Mutating a helical minibinder against a Gordonia effusa TetR family regulator

The site on this putative TetR family transcriptional regulator from Gordonia effusa posed a problem of mixed chemistry: aliphatic and aromatic side chains lay among charged ones, and a binder had to cover the former while accommodating the latter. The starting design, 65 residues long, met it with two helices. All structures and effects described here came from computation, not from experiment.

Target sequence: MFRAKGVTGTGTLEIISAAGAPRGSMYHHFPGGKSQLTVEALRFESARVSADLQNLIDTGSDASTILVSFTEALATSLEISEFRLGCPVTTAALELSSEDPEVRAVCAEAYRTWQSMIEALLLQRSSKSDQAAAAADAELILATIEGGLLLARAYQDTNTLRRLVGNLCRILER

Starting binder: NSASDALLIFLLERIAAFFERQIAKLEAEIASSDDDDDVEEKRRIIKLYKKVIEVVKEFIEELEQ

Folding the sequences together gives this model.
């Protein structure tokens, strides 16, 4: 049970609760309407991405291998969706966060989580021994992946995203 | 607006796809299991996940109207 639901966070996702209750309109289950549903869907999606990254980290590979593999997974997902949306968290941050403090908070939480995971990865699986340097590199890596996903949508191909992450990993290993 | 609806629809589609994959995984586990209690529990989980997918698809339909 928990393995199958390990990406939904600590509590019951409200959508799962709605499935267990009598059928009703979206507003019956989500009194905050589209905004509430969007926030909850972003939490679900960000947790799934975090779990995927953690699964790669758990393989025990070095940091560069893990980051390249994560990028390949993101590129493949984007290609399968026919480039409809890049990172949903970044799309929400660009379109909604200035007007919706809950969306802003969910996006910031997702980014902080991913930065912390990358920072820890660098401290454990690369020659990086300085926490401040690892934190700065993690910010750069996250921004590069997110920027690469944006460019992949604009270009309708993932070659630039792959090159950016590969180049960054080579620079950081020097 | 239509951009925010598109984002929400995409998120909901990804949620439905996740549960579809979990159902397929559970069905494979049932096919290889000799434990009747384990199989019955997994069938209950599959039933719940199918209801989740149904609710998600109804939300998508509401957004597309």
């Amino acid at each position: 049970m928990f393995r199958a639901k390990g990406v939904t966070g600590t509590g019951t996702l409200e959508i799962i609760s709605a499935a267990g209750a009598p059928r009703g309109s979206m507003y019956h289950h989500f009194p905050g309407g589209k905004s509430q549903l969007t926030v909850e869907a972003l939490r679900f999606e960000s947790a799934r991405v975090s779990a995927d990254l953690q699964n790669l980290i758990d393989t025990g590979s070095d940091a560069s291998t893990i980051l390249v593999s994560f990028t390949e997974a993101l590129a493949t997902s984007l290609e399968i969706s026919e480039f409809r949306l890049g990172c949903p968290v970044t799309t929400a941050a660009l379109e909604l966060s200035s007007e919706d403090p809950e969306v802003r908070a969910v996006c910031a939480e997702a980014y902080r989580t991913w930065q912390s995971m990358i920072e820890a990865l660098l401290l454990q699986r690369s020659s990086k021994s300085d926490q401040a340097a690892a934190a700065a590199d993690a910010e750069l890596i996250l921004a590069t992946i997110e920027g690469g996903l944006l460019l992949a949508r604009a270009y309708q191909d993932t070659n630039t995203l792959r090159r950016l992450v590969g180049n960054l990993c080579r620079i950081l290993e020097r | 607006n239509s951009a925010s609806d598109a984002l929400l629809i995409f998120l909901l589609e990804r949620i439905a796809a996740f549960f579809e994959r979990q159902i397929a995984k559970l069905e494979a586990e049932i096919a290889s299991s000799d434990d009747d209690d384990d199989v019955e529990e997994k069938r209950r989980i599959i039933k719940l996940y199918k209801k989740v997918i149904e609710v998600v698809k109804e939300f998508i339909e509401e957004l597309e109207q």

Each trial mutated the running best, initially the starting design, and was compared with it.

1. F10N+F59L changed both binder helices. Phe10, in the first, had rested on target Ser81, Leu85 and Pro88, and Phe59, in the second, on target Met26, Phe30 and Leu37. Predicted binding was unchanged, and the pair was not kept. Asn10 hydrogen-bonded to target Arg84, while Leu59 lost target Phe30. Binder Arg14 traded its salt bridge with target Glu45 for a hydrogen bond to the target Leu85 backbone, so gains and losses may have cancelled.

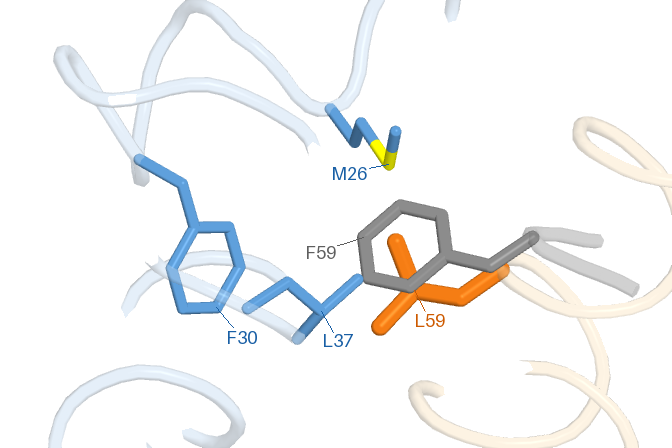
F59L near target Met26, Phe30 and Leu37, with the old side chain gray, the new one orange and target residues blue. These views use one predicted model apiece and draw its polar contacts as dashes; the text goes by what most predictions agree on, which may be fewer bonds.

2. D34S replaced an aspartate in the binder's loop that had no lasting contact with the target. The calculation was indifferent, and the running best stood. Serine made no steady contact either, which probably explained why the lost charge mattered little.

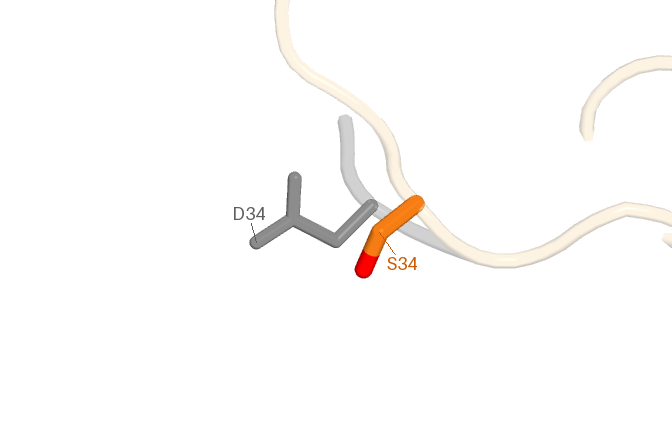
D34S, with no target residue near enough to draw.

3. K51R altered a second-helix lysine that only grazed target Ala19. Predicted affinity stayed about the same, so lysine remained. Arginine kept both the positive charge and the marginal contact, apparently adding nothing useful.

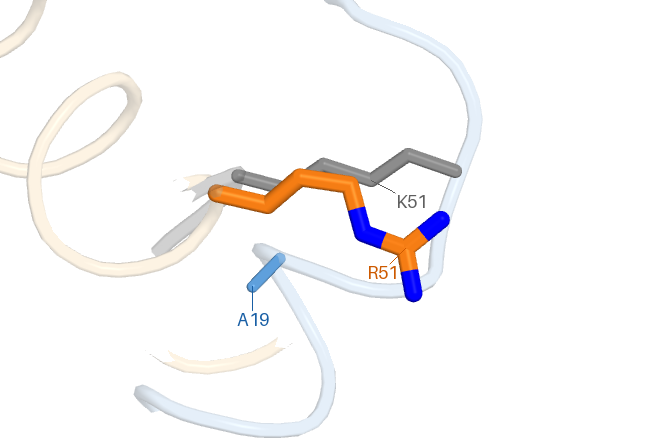
K51R beside target Ala19.

4. E54Q neutralized a second-helix glutamate that formed a salt bridge with target Arg23. The variant was predicted to bind about as well and was set aside. Gln54 found no steady partner, suggesting that this bridge was dispensable, perhaps because binder Glu58 also paired with that arginine.

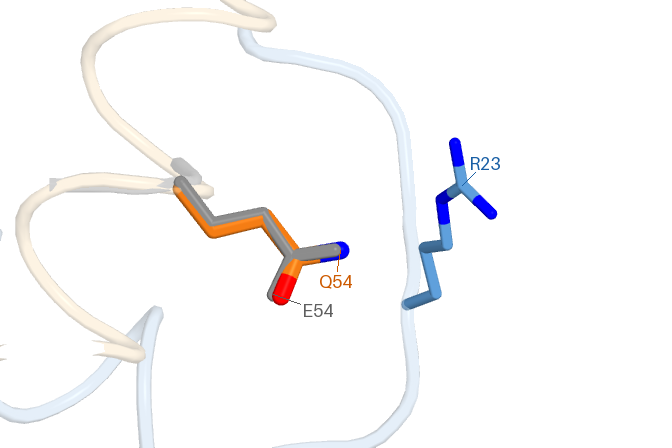
E54Q beside target Arg23.

5. F10N+I45E removed the binder's Phe10 ring from target Ser81, Leu85 and Pro88, and replaced second-helix Ile45, which had touched target Met1. The pair was predicted to improve binding and became the running best. Asn10 retained contact with target Leu85, and Glu45 only brushed target Phe2 and Arg3. Binder Arg14 now lay against target Pro88 and hydrogen-bonded to the target Gly86 backbone. The smaller residue at 10 may have made room for it, although this trial could not separate the two mutations.

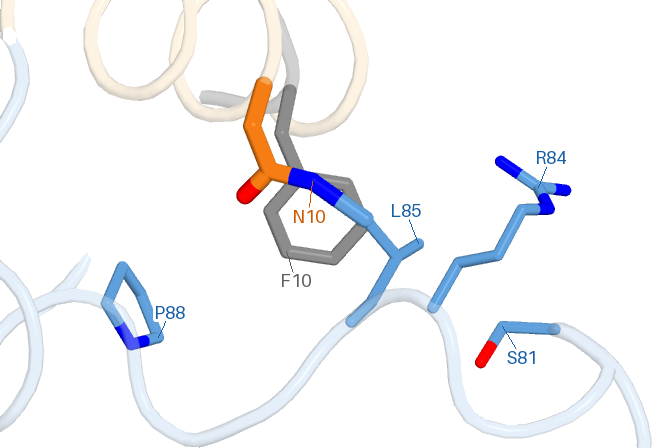
F10N among target Ser81, Arg84, Leu85 and Pro88.

6. R21K+L26I changed two first-helix residues: Arg21, near the like-charged target Arg48, and Leu26, which leaned on target Arg3. Predicted binding was essentially unchanged, and neither was adopted. Neither new side chain held a target contact, so any relief from repulsion may have been offset by lost packing.

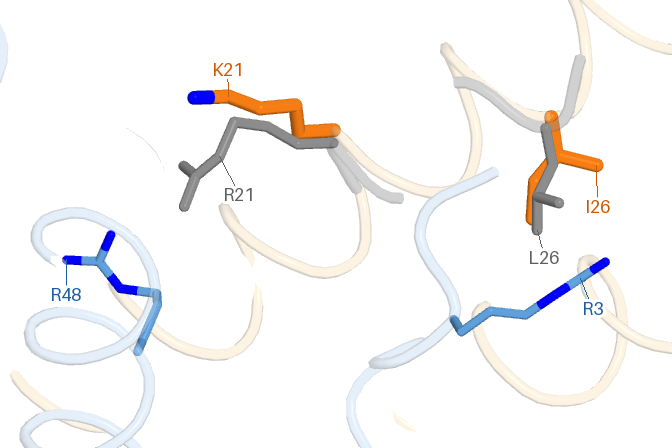
L26I and R21K with target Arg3 and Arg48.

7. I15M replaced a first-helix isoleucine that sat against target Ala41 and Phe44. Predicted affinity increased, and this variant became the running best. Methionine kept those partners and also reached the target's own Ile15, while binder Phe19 shifted from target Ala4 to Thr8. A longer, unbranched, flexible side chain probably filled this hydrophobic space more completely.

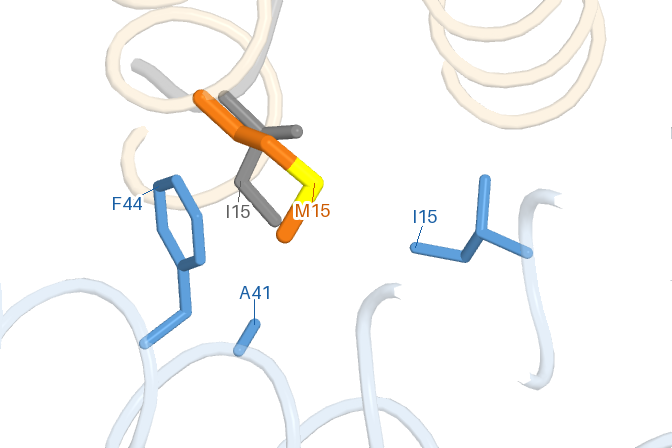
I15M among target Ile15, Ala41 and Phe44.

8. F59L, now alone, shrank the binder residue covering target Met26, Phe30 and Leu37. The calculation neither favored nor disfavored it, and phenylalanine stayed. Leucine held on to only Leu37, which suggested that the ring's wider reach was not essential.

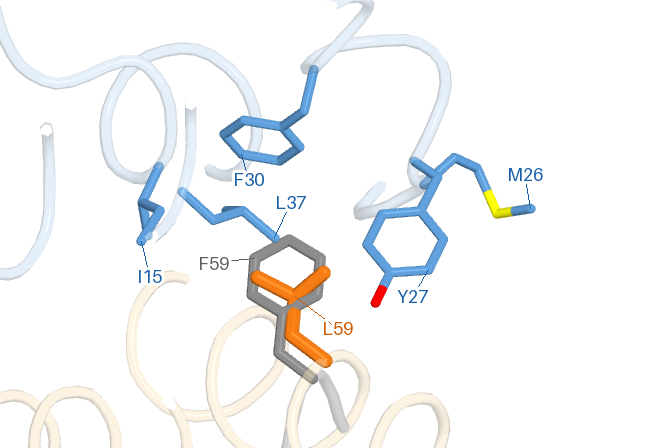
F59L with target Ile15, Met26, Tyr27, Phe30 and Leu37.

9. V52I added a methylene to a second-helix valine that contacted target Ile16. With predicted binding about level, the running best was retained. Isoleucine merely skimmed target Ile15 and Ile16, so the extra bulk apparently bought no closer fit.

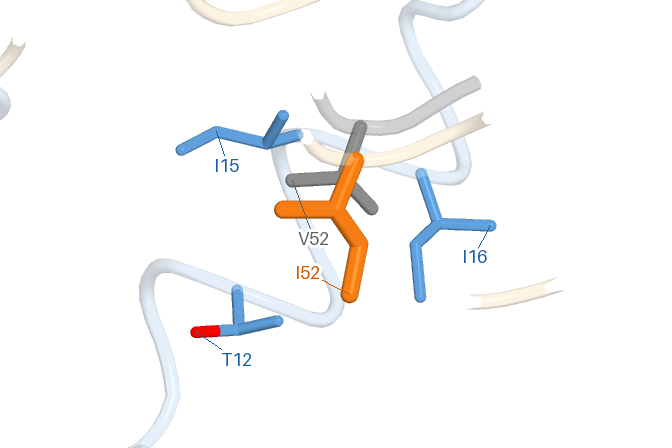
V52I near target Thr12, Ile15 and Ile16.

10. F19E+E62K replaced first-helix Phe19, which had packed against target Thr8 and Phe44, and reversed the charge of second-helix Glu62, which scarcely reached target Met26. Predicted binding was greatly reduced, and the pair was discarded. Glu19 only grazed target Val7 and Phe44, while Lys62 settled against target Met26 and binder Glu58 lost its bridge to target Arg23. Putting a carboxylate on a largely nonpolar patch was a plausible cause, but E62K may have contributed.

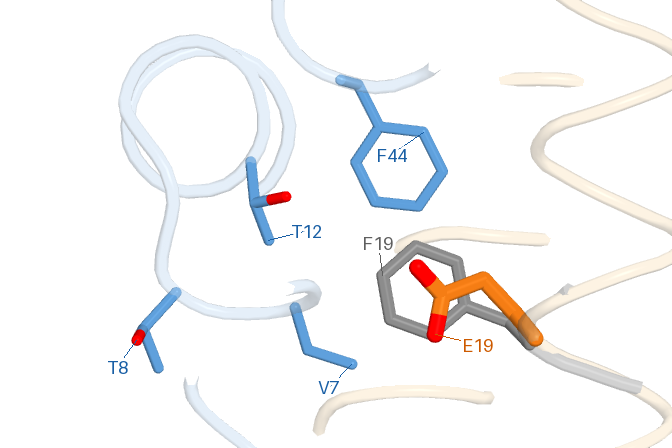
F19E near target Val7, Thr8, Thr12 and Phe44.

11. K57E+F59L combined a charge reversal at binder Lys57, which had no steady target partner, with another replacement of the ring on target Met26, Phe30 and Leu37. Predicted affinity hardly moved, and the pair was not carried forward. Glu57 also stayed clear of the target, and this time Leu59 kept the ring's partners. Leucine again seemed an adequate substitute, although its modelled contacts varied.

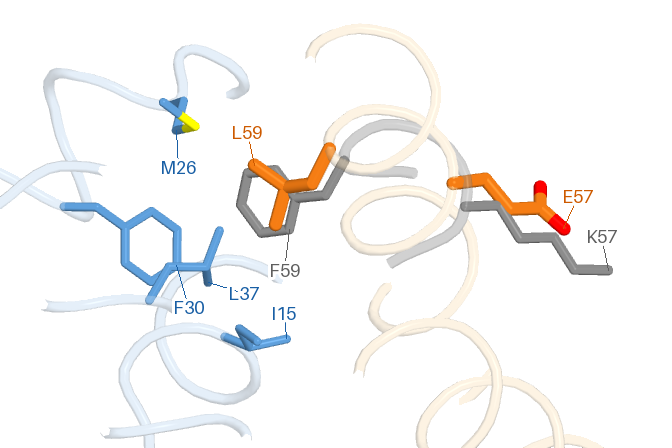
F59L and K57E with target Ile15, Met26, Phe30 and Leu37.

12. L8A+L11K replaced two first-helix leucines. Leu8 had lain on target Leu37 and Thr38, and Leu11 on target Ala41, Leu42, Glu45 and Pro88. The calculation strongly disfavored the pair, which was dropped. No reliable binding arrangement emerged, so new contacts could not be assigned. Truncating one leucine and putting a charge in place of the other probably undermined the hydrophobic core, in unknown proportions.

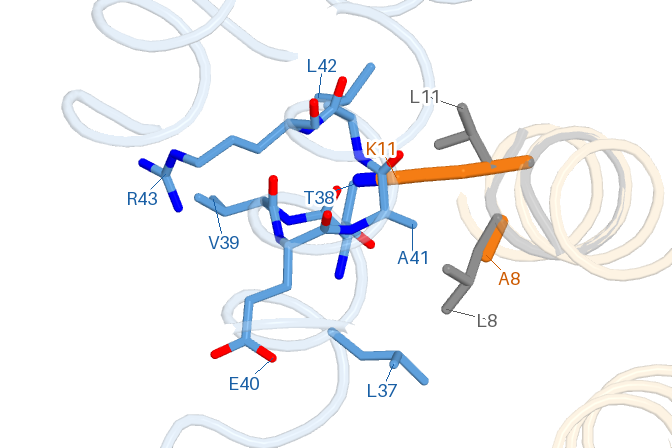
L11K and L8A, overlaid on the earlier design's pose, with target Leu37 through Arg43.

13. L7F+V55F put an aromatic ring into each binder helix. Leu7 had fitted against target Pro88, Thr91 and Ala92, and Val55 against target Ala18 and Ala19. The variant was predicted to bind far worse and was rejected. Both rings kept those partners, with Phe7 adding target Leu42 and Leu96, and Phe55 adding target Phe30. However, binder Leu11, Phe18 and Phe19 lost contact with target Glu45, Ala4 and Thr8, respectively. One or both rings may have wedged the first helix out of place.

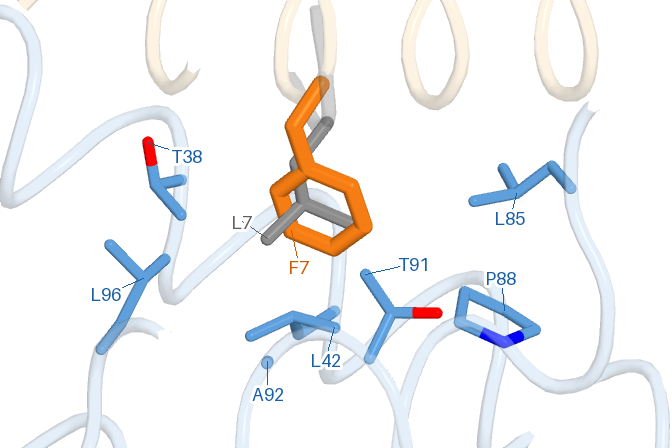
L7F among target Thr38, Leu42, Leu85, Pro88, Thr91, Ala92 and Leu96.

14. A3K introduced a positive charge at the start of the binder's first helix, where alanine had only lightly touched target Glu95. Predicted binding was unchanged, so alanine was retained. Despite the opposite charges, lysine formed no salt bridge with Glu95, perhaps remaining mostly in solvent.

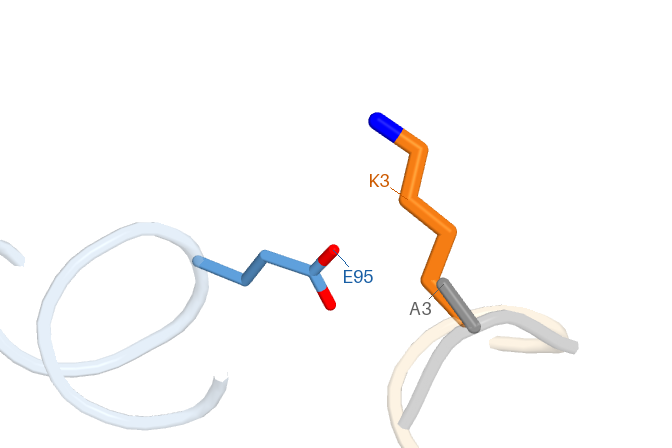
A3K beside target Glu95.

15. L8H+N10G changed binder Leu8, on target Leu37 and Thr38, and Asn10, on target Leu85. Predicted affinity decreased sharply, and the running best stood. The model could not place this variant with confidence. Histidine is more polar than leucine and glycine tends to destabilize helices, so either could have been responsible.

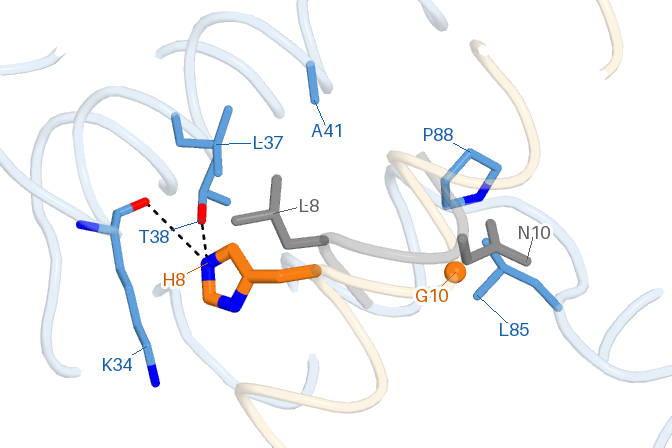
L8H and N10G with target Lys34, Leu37, Thr38, Ala41, Leu85 and Pro88.

16. E62K+L63K placed two lysines at the end of the binder's second helix, where Glu62 had skimmed target Met26 and Leu63 had packed against target Lys34. The pair was predicted to impair binding severely and was not kept. Lys62 and Lys63 only brushed target Gly24 and Tyr27, respectively, and binder Leu8, Met15 and Phe19 lost some packing. Repulsion from target Arg23 and Lys34 may have shifted the binder. This also left E62K a suspect in trial 10.

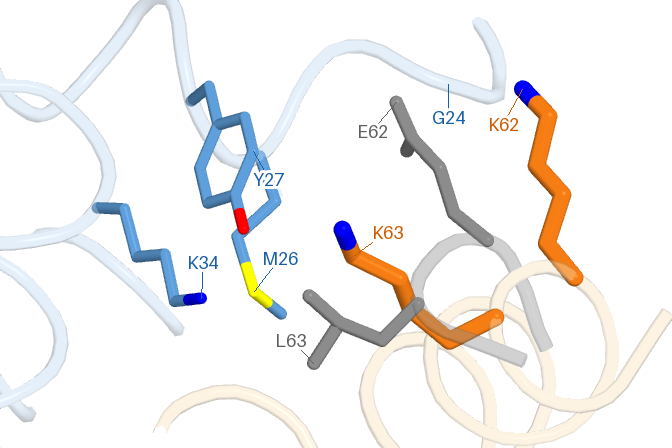
L63K and E62K near target Gly24, Met26, Tyr27 and Lys34.

17. E58G removed a second-helix side chain that was salt-bridged to target Arg23. The calculation showed no clear preference, and glutamate stayed. Glycine made no steady contact, while binder Glu29 gained a bridge to target Arg3, possibly compensating. As in trial 4, a single bridge to Arg23 appeared expendable.

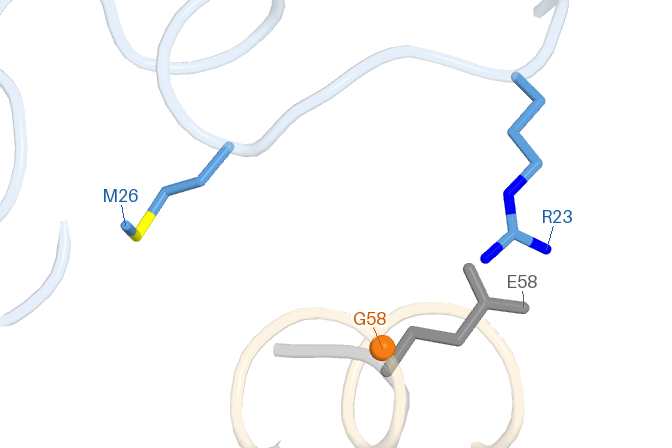
E58G near target Arg23 and Met26.

18. N10F restored the binder's original phenylalanine in place of the asparagine touching target Leu85. Predicted binding was reduced, so Asn10 was kept. The ring regained target Ser81 and Pro88, but binder Arg14 lost its contact with Pro88 and its hydrogen bond to the target Gly86 backbone. This isolated a benefit of asparagine in this background, probably from leaving space for Arg14. The contacts did not fully explain why trial 1 had shown no gain.

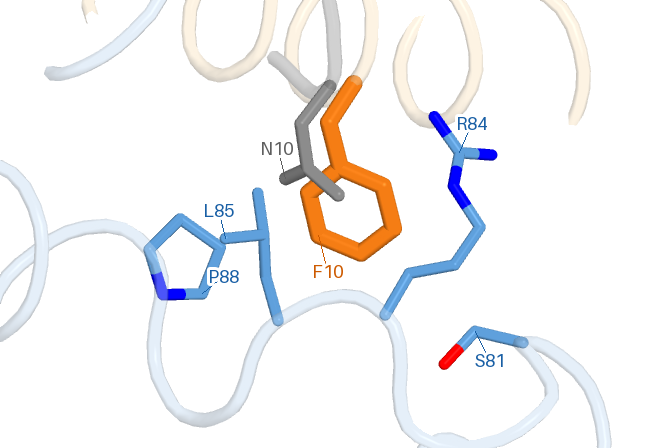
N10F among target Ser81, Arg84, Leu85 and Pro88.

The overall best was the design from trial 7, carrying F10N+I15M+I45E. It was predicted to bind far better than the starting design, with a confidently modelled interface.

Final binder: NSASDALLINLLERMAAFFERQIAKLEAEIASSDDDDDVEEKRREIKLYKKVIEVVKEFIEELEQ

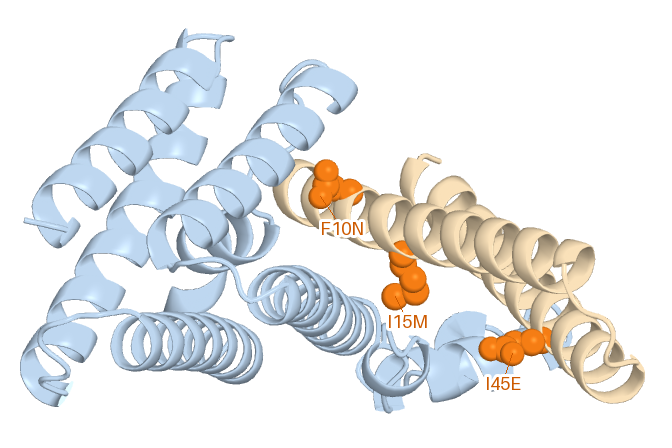
The final complex, with the target pale blue, the binder pale orange and side chains that differ from the start as orange spheres.

For this target, the predictions favored a hydrophobic face on the binder's first helix: leucines at 7, 8 and 11 against the target surface around Leu37, Ala41 and Pro88, methionine at 15 reaching target Ile15, and phenylalanines at 18 and 19 on target Phe44. They preferred asparagine to phenylalanine at 10, with binder Arg14 pairing with target Glu45 and the Gly86 backbone. On the second helix, binder Val55 covered target Ala18 and Ala19, position 59 accepted phenylalanine or leucine, and either acid facing target Arg23 could be lost singly.

The calculation disfavored variants with smaller, polar or charged residues at binder positions 8, 11 and 19, rings at 7 and 55, or lysines at 62 and 63. All of these were tested in pairs, so they argued for avoiding those combinations without establishing the cost of any single mutation.